The surface covered by this binder is made mostly of loops, with exposed aromatic and aliphatic side chains beside a cluster of acidic ones. It belongs to the ferredoxin subunit of 3-phenylpropionate/trans-cinnamate dioxygenase from Microbacteriaceae.

Target sequence: MSRMKALDLSDLVQDQATRVVLDDVPMAVVLDSEGNVHAIGDTCTHGEISLSEGFVDGDTLECWAHGSAFSLCTGKPLNLPAYEPVPVYVVEIEDGVVYIDPHVTKEIAV

Starting design, a 90-residue minibinder: QNEKEMKKFIEIYKLFYEINGYSFDEDKKKYPELSEKELSEILEKLQFRSQLRYFKKKRKEFKEELKSGKLSSNARLYYEAMLDIVDKMN

Computed backbone of the complex, before any changes:
């Protein structure tokens, strides 16, 4: 089965990141203020900091160590010092369960 | 108000890089269009805001770690300074 259960939707706290590891792939899973669920790679591309320890602001997740914010929608860093994007995963929600395939990322237009 | 605490943060800023093994030179390579002064000023402001926010969130944990006696000298100085800043801004 390609997709995996990440967590129950009820385990998410709105506007907070939750760290999930699926098939050894760490992810930050976010329920934003509009009710959308996002999953991005958990490793800040600047310094290997867990992004799930950071801060959700709207549709962004900010690294606590260096202050780079990443778009939850595109994975792109919005400000320095991060330069490279993080992967964005496809999220499926069925019967209150969040499913993610850790090997399938969204294709993001440049 | 924040100016005083920002100046204190700038004094301890190098400790954060030393503790974690980060390199300003590596950051500079990614942004050659900025002078060293321009880049350092941007990073200081961003990291002051983000690190202060993190220390507010984790205040109890960092105070416990400080009491543990397990921190290096540089980590202890950094934690003490950040917690002092957090306490004064609350």
């Amino acid at each position: 089965m390609s997709r995996m259960k990440a967590l129950d939707l009820s385990d998410l706290v709105q506007d907070q990141a939750t760290r999930v590891v699926l098939d050894d792939v760490p992810m930050a899973v976010v329920l934003d203020s509009e009710g959308n669920v996002h999953a991005i790679g958990d490793t800040c591309t600047h310094g290997e900091i867990s992004l799930s320890e950071g801060f959700v602001d709207g549709d962004t997740l900010e690294c606590w160590a260096h202050g780079s914010a990443f778009s939850l929608c595109t994975g792109k860093p919005l400000n320095l010092p991060a330069y490279e994007p993080v992967p964005v995963y496809v999220v499926e929600i069925e019967d209150g369960v969040v499913y993610i395939d850790p090997h399938v990322t969204k294709e993001i237009a440049v | 108000q924040n100016e005083k605490e920002m100046k204190k943060f700038i004094e301890i800023y190098k400790l954060f890089y030393e503790i974690n093994g980060y390199s300003f030179d590596e950051d500079k390579k990614k942004y050659p269009e900025l002078s060293e002064k321009e880049l350092s000023e941007i990073l200081e402001k961003l990291q002051f805001r983000s690190q202060l926010r993190y220390f507010k969130k984790k205040r109890k944990e960092f105070k416990e770690e400080l009491k543990s006696g397990k921190l290096s000298s540089n980590a202890r100085l950094y934690y003490e300074a950040m917690l002092d800043i957090v306490d004064k801004m609350n």

Every structure and every effect of a mutation described here is computed, not measured.

Picture the target in three parts: a central loop carrying W64, A65, H66 and G67, near H46; a nonpolar flank of L80, P81 and Y83; and another flank where F55 sits among the acidic E53, D57 and E62. The binder's third helix spans all three. Each design mutates the baseline, meaning the best binder so far.

Q: In helix 3, binder Y54 rests against target E53, F55 and W64 and hydrogen-bonds to that glutamate, which also forms a salt bridge with binder K58. Could Y54I+K58W give a tighter hold on the target?

A: No, the predicted hold is looser, and the binder has no reliable placement. Neither new side chain carries a positive charge or a hydroxyl, so target E53 may lack a partner, but we cannot divide the blame here.

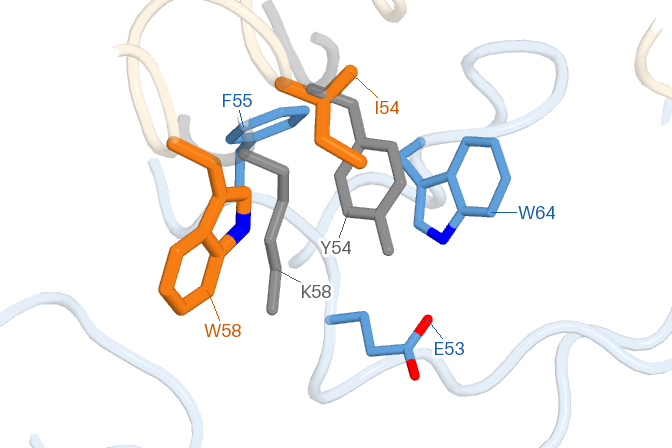
Y54I+K58W beside target E53, F55 and W64, with old side chains gray, new ones orange and target residues blue. In every panel, a dashed line is a polar contact in that particular model; the text counts only contacts that most of the models share.

Q: Earlier in that helix, binder L46 lies against target L80, which binder L39 only grazes. Does L39E+L46S lose affinity?

A: Yes, predicted affinity is lost, and the binding geometry becomes uncertain. A new charge and a very short polar side chain may together be poor company for the target's leucine.

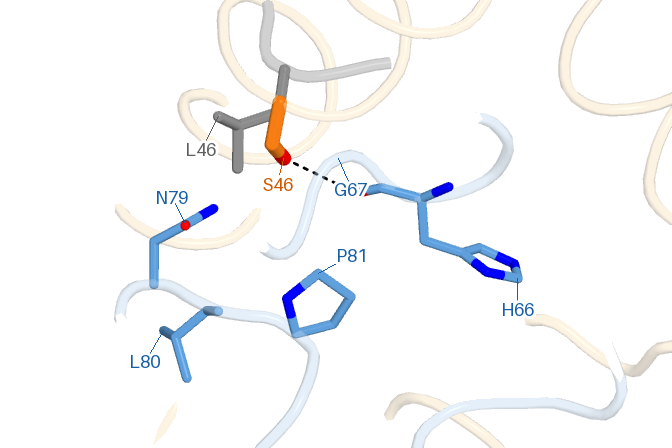
L46S with target H66, G67, N79, L80 and P81.

Q: On the acidic flank, binder R49 pairs with target E62, while binder R53 pairs with target D57 and leans on target F55. Does R49Y+R53L outperform the baseline at binding?

A: No, it is predicted to underperform. There is no trustworthy complex to inspect, but removing two positive charges that face carboxylates is a plausible cause.

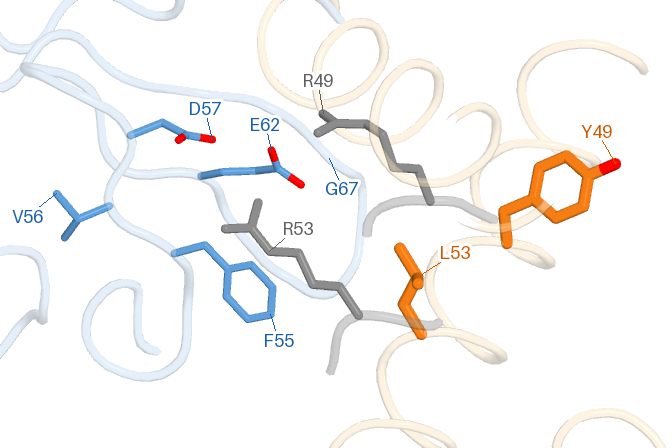
R49Y+R53L laid onto the baseline pose, near target F55, D57 and E62.

Q: R49K alone keeps the charge at the binder position that bridges to target E62. Would it be expected to raise or lower binding?

A: Lower it, most likely, and the binder no longer settles convincingly. Charge alone seems insufficient. Arginine reaches farther than lysine and offers more hydrogen bonds, and either property could matter.

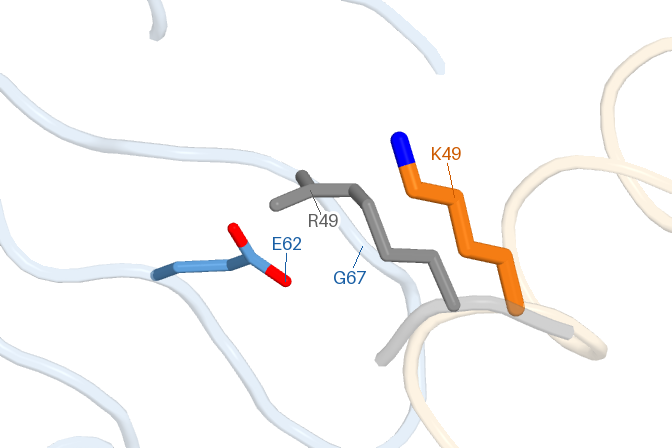
R49K with target E62 and G67.

Q: Binder Y31, in a loop, covers target L80, P81 and Y83 and hydrogen-bonds to the target backbone at P81 and A82. Binder L46 meets target L80, and binder Y54 meets target E53, F55 and W64. If we can afford only designs that improve binding, does Y31L+L46A+Y54N qualify?

A: It doesn't; computed binding goes down, with no dependable pose. All three side chains shrink, probably giving up packing on both flanks at once.

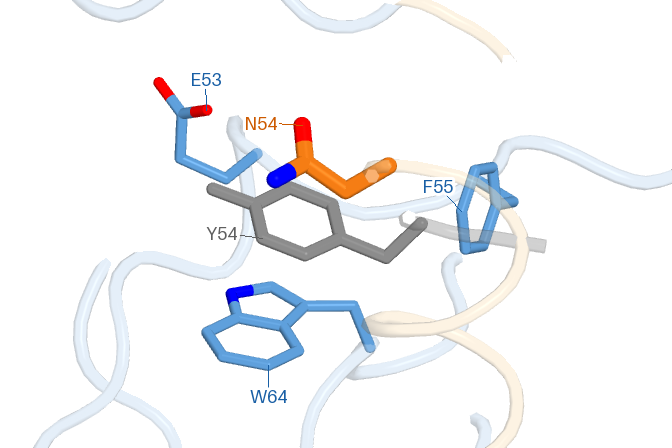
Y54N laid onto the baseline pose, with target E53, F55 and W64.

Q: The binder's loop residue Y22 sits against target G47 and H66. True or false: Y22A binds less tightly than the baseline?

A: False; it is predicted to bind more tightly, and becomes the baseline. The alanine still touches target H66. Binder Y17 gains a backbone hydrogen bond to that histidine, and binder N20 reaches target A65. Meanwhile binder F16 leaves target A65 and H66, and binder Y54 loses its hydrogen bond to target E53. Removing the ring may let the surrounding loop seat better.

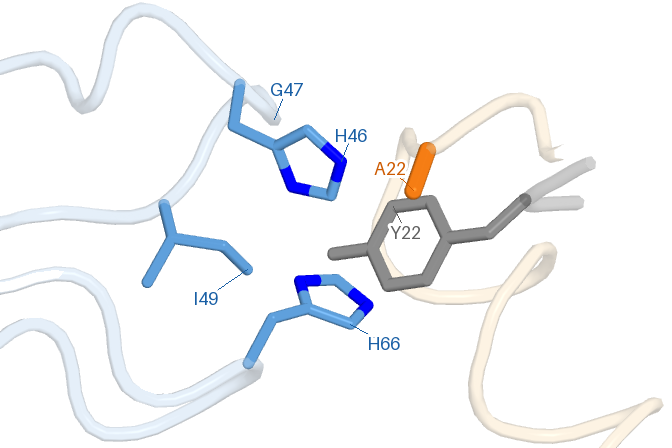
Y22A among target H46, G47, I49 and H66.

Q: Binder R53 now bridges to both target D57 and E62 while touching target F55. Binder R49 just brushes target G67, and binder I19, in a loop, has no lasting contact. Could I19K+R49Y+R53K tighten the hold?

A: No, the modelled hold is much looser, and no clear arrangement emerges. Both arginines are gone again, and lysine may be unable to span two carboxylates, although the loop mutation could also contribute.

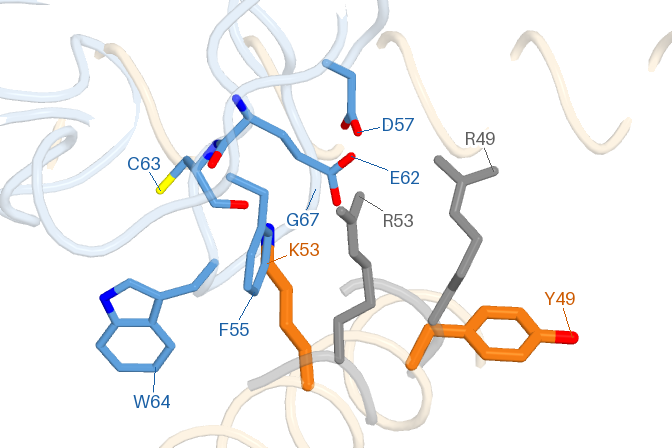
R49Y+R53K laid onto the baseline pose, near target F55, D57, E62 and G67.

Q: Binder K30 in helix 2 lies along target Y83, and binder I42 in helix 3 touches target L80. Does K30R+I42V lose affinity?

A: No, predicted affinity is about preserved. Each new side chain keeps the same partner, suggesting that these positions tolerate close relatives. Neither mutation is carried forward.

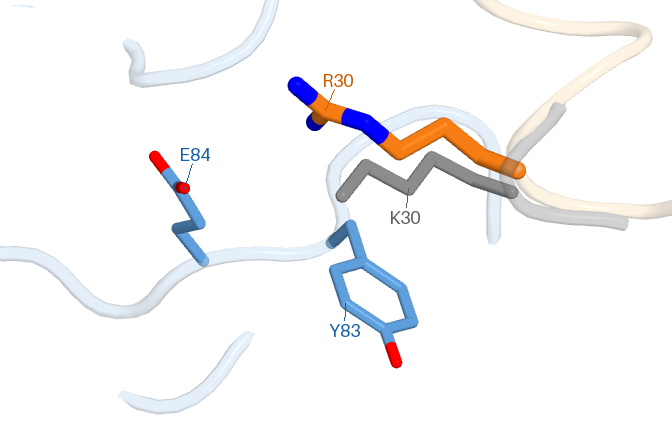
K30R beside target Y83 and E84.

Q: In helix 3, binder L46 contacts target L80, and binder Q47 contacts target H66. Does L46N+Q47T outperform the baseline?

A: Yes, it outperforms in the prediction, and we keep both. The threonine stays on target H66, the asparagine lightly touches target H66, G67, N79 and L80, and binder L43 gains contact with target L80. The pair may let the helix fit more snugly. Position 46 evidently need not be hydrophobic, which cautions against blaming the earlier serine and alanine designs simply on a missing leucine.

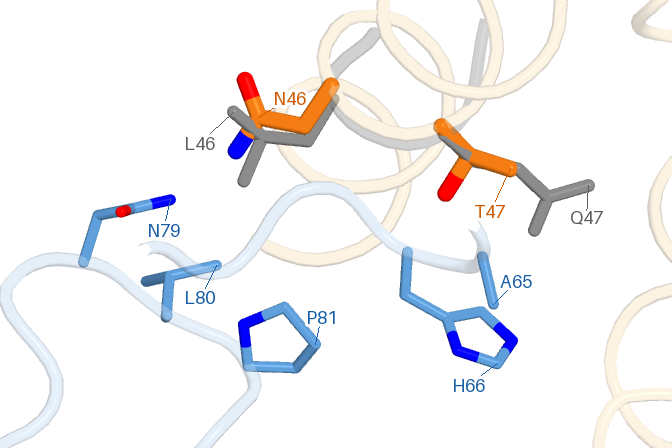
L46N+Q47T with target A65, H66, N79, L80 and P81.

Q: Binder Y17 in helix 1 hydrogen-bonds to target H46 and H66, and the binder's loop residue G21 skims target H46 and G47. Binder Q51 in helix 3 nestles against target W64 and A65, hydrogen-bonding to their backbone. Should Y17R+G21N+Q51L raise or lower binding?

A: Lower it sharply, by the prediction, leaving the pose unresolved. Leucine cannot supply glutamine's side-chain hydrogen bond, and arginine may suit the histidines poorly, but these effects are not separated.

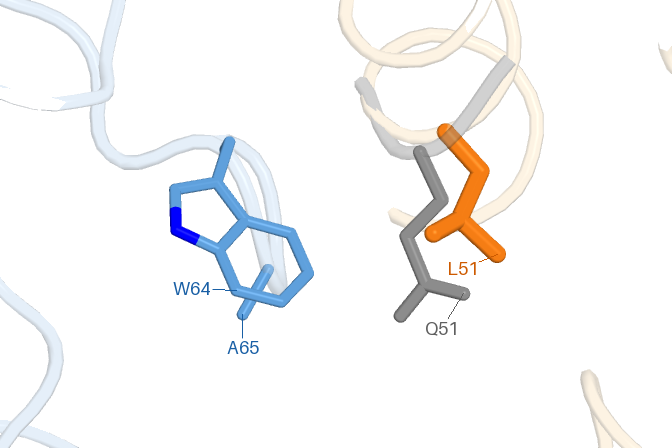
Q51L beside target W64 and A65.

Q: Binder T47 touches target H66, and binder Q51 holds target W64 and A65. On a budget reserved for better binders, does T47S+Q51Y qualify?

A: It doesn't; expected binding falls steeply, and no credible complex forms. Tyrosine may be too bulky so near the target backbone, while serine gives up a methyl group. Replacing binder Q51 is common to this design and the previous one, which is suggestive without being proof.

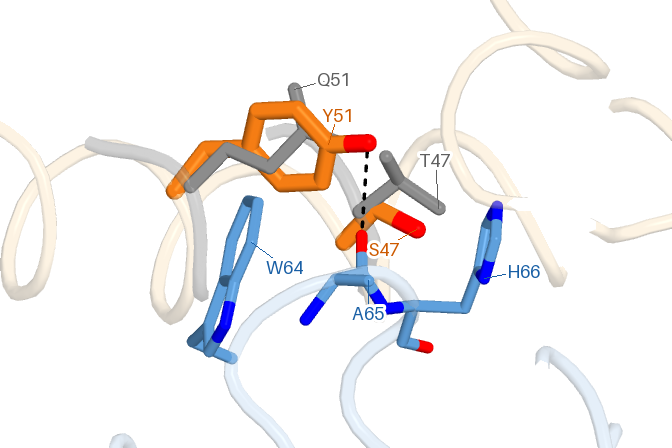
T47S+Q51Y with target W64, A65 and H66.

Q: Binder L43, in helix 3, fits against target L80 and P81. True or false: L43F binds less tightly than the baseline?

A: True, its modelled binding is weaker. Phenylalanine keeps both partners, but binder Y31 loses its packing against target P81. Binder S50 trades a hydrogen bond to the target's W64 backbone for one to target E62, and binder K57 picks up target E53 and F55. The larger ring seems to nudge the interface into a less favorable fit.

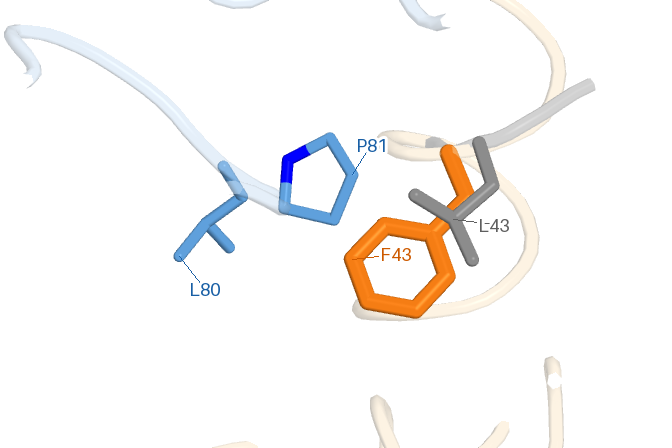
L43F beside target L80 and P81.

Q: Binder Y54 still lies against target E53, F55 and W64, without its original hydrogen bond. Could Y54I alone give a tighter hold?

A: Yes, a tighter hold is predicted, and it joins the baseline. Isoleucine keeps target F55 and W64. Binder F16 gains target W64 and A65, and binder R49 regains its bridge to target E62, though binder L43 slips off target L80 and binder Q51 loses its packing. A compact hydrophobe apparently suits the two rings. The earlier result with Y54I+K58W may therefore reflect the second mutation, or a baseline in which tyrosine still makes its hydrogen bond.

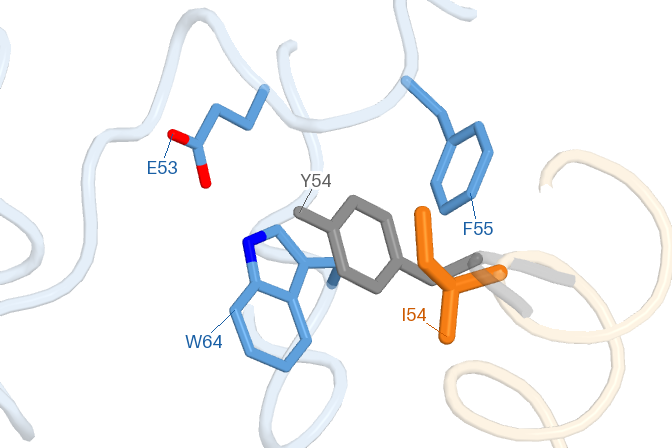
Y54I with target E53, F55 and W64.

Q: A turn farther along the helix, binder K57 rests on target F55. Does K57R lose affinity?

A: No, computed affinity is roughly preserved, and the baseline stays. Arginine keeps that contact and adds hydrogen bonds to the target backbone at E53 and G54. These bring no evident gain, perhaps because they merely replace bonds to water.

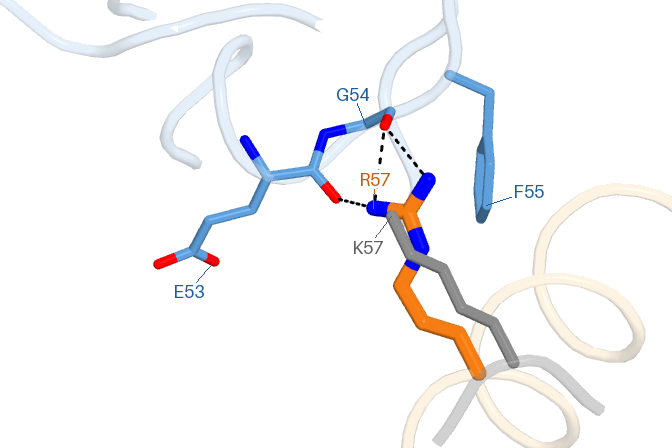
K57R with target E53, G54 and F55.

Q: Binder I19 and S50 now both touch target W64, and the serine, in helix 3, hydrogen-bonds to the target backbone at W64, A65 and G67. Binder R53 engages target F55, D57 and E62. Does I19K+S50R+R53L outperform the baseline?

A: No, it is predicted to underperform badly, and cannot be placed with confidence. Arginine probably crowds the space that serine fills, and leucine cannot form salt bridges. Any of the three mutations could contribute.

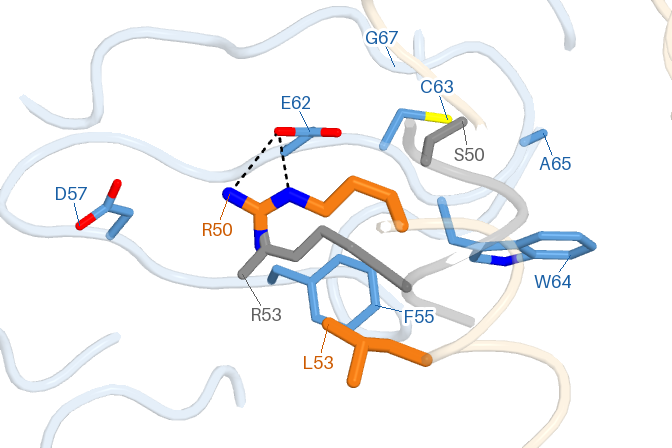
S50R+R53L among target F55, D57, E62, W64, A65 and G67.

Q: Binder F16 in helix 1 covers target W64, A65 and H66, binder I19 touches target W64, and binder K57 touches target F55. Would you expect F16Q+I19V+K57R to raise or lower binding?

A: Raise it, most likely, so all three are kept. Neither the glutamine nor the valine holds a steady target contact, while the arginine again bonds to the target backbone at E53 and G54. Hydrogen bonds from binder Y17 to target H46 and from binder S50 to target A65 disappear. Since K57R alone changes little, the gain seems to need one or both of the other mutations, but the contacts do not explain it.

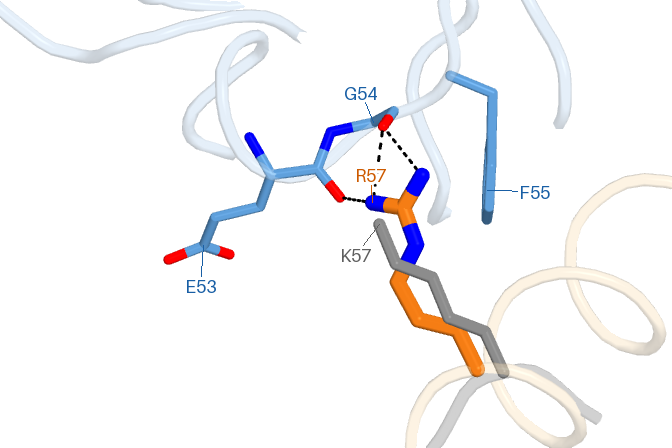
K57R beside target E53, G54 and F55.

Q: Binder K30 meets target Y83, binder Q51 bonds to the target backbone at W64 and A65, and binder R53 spans target F55, D57 and E62. If we pay only for improved binding, does K30V+Q51L+R53H qualify?

A: It doesn't; predicted binding drops a long way, with no settled pose. Histidine is shorter than arginine and mostly neutral, and leucine has no side-chain amide, so lost polar contacts are a likely cause, though no mutation is isolated.

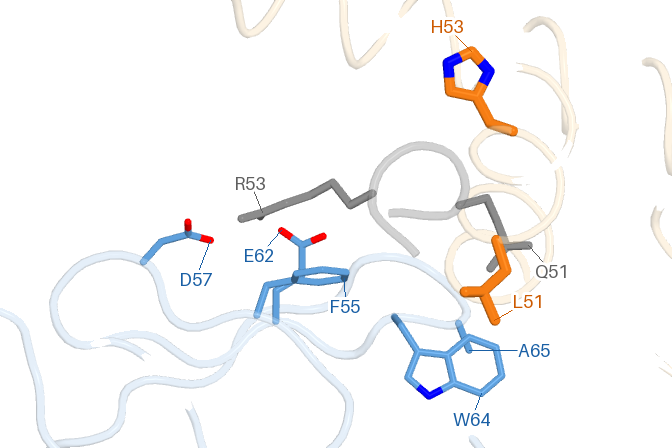
Q51L+R53H laid onto the baseline pose, near target F55, D57, E62, W64 and A65.

The best design overall is F16Q+I19V+Y22A+L46N+Q47T+Y54I+K57R. It is predicted to bind far better than the start, and its interface is modelled with confidence.

Final sequence: QNEKEMKKFIEIYKLQYEVNGASFDEDKKKYPELSEKELSEILEKNTFRSQLRIFKRKRKEFKEELKSGKLSSNARLYYEAMLDIVDKMN

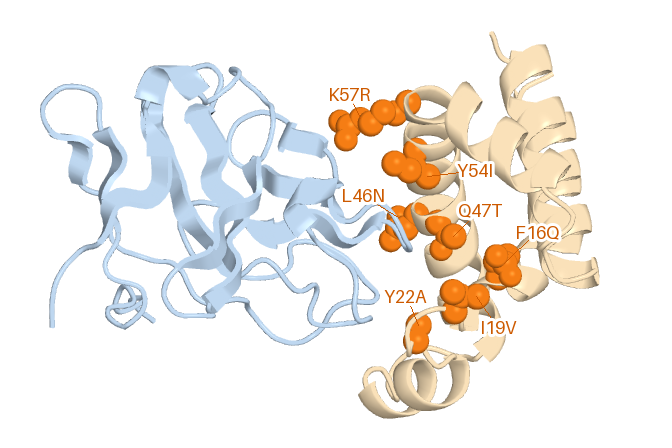
The whole final complex, with the target pale blue, the binder pale orange and side chains that differ from the start as orange spheres.

So what does this target want? On the acidic flank, the predictions favor arginines at binder positions 49 and 53, facing target E62 and D57, and a compact hydrophobe at 54 against target F55 and W64. Position 57 accepts lysine or arginine. At the central loop, they favor binder S50 and Q51, polar side chains that bond to the target backbone, with binder Y17 and T47 against target H66 and a small residue at binder position 22. On the nonpolar flank, binder K30, Y31, I42 and L43 supply the packing, while binder N46 ends up hydrogen-bonded to the backbone of target L80. Binder positions 16 and 19 need no steady target contact.

The predictions argue directly against lysine at binder position 49 and phenylalanine at 43. They also discourage replacing binder S50, Q51 or R53, although that evidence comes only from combined mutations.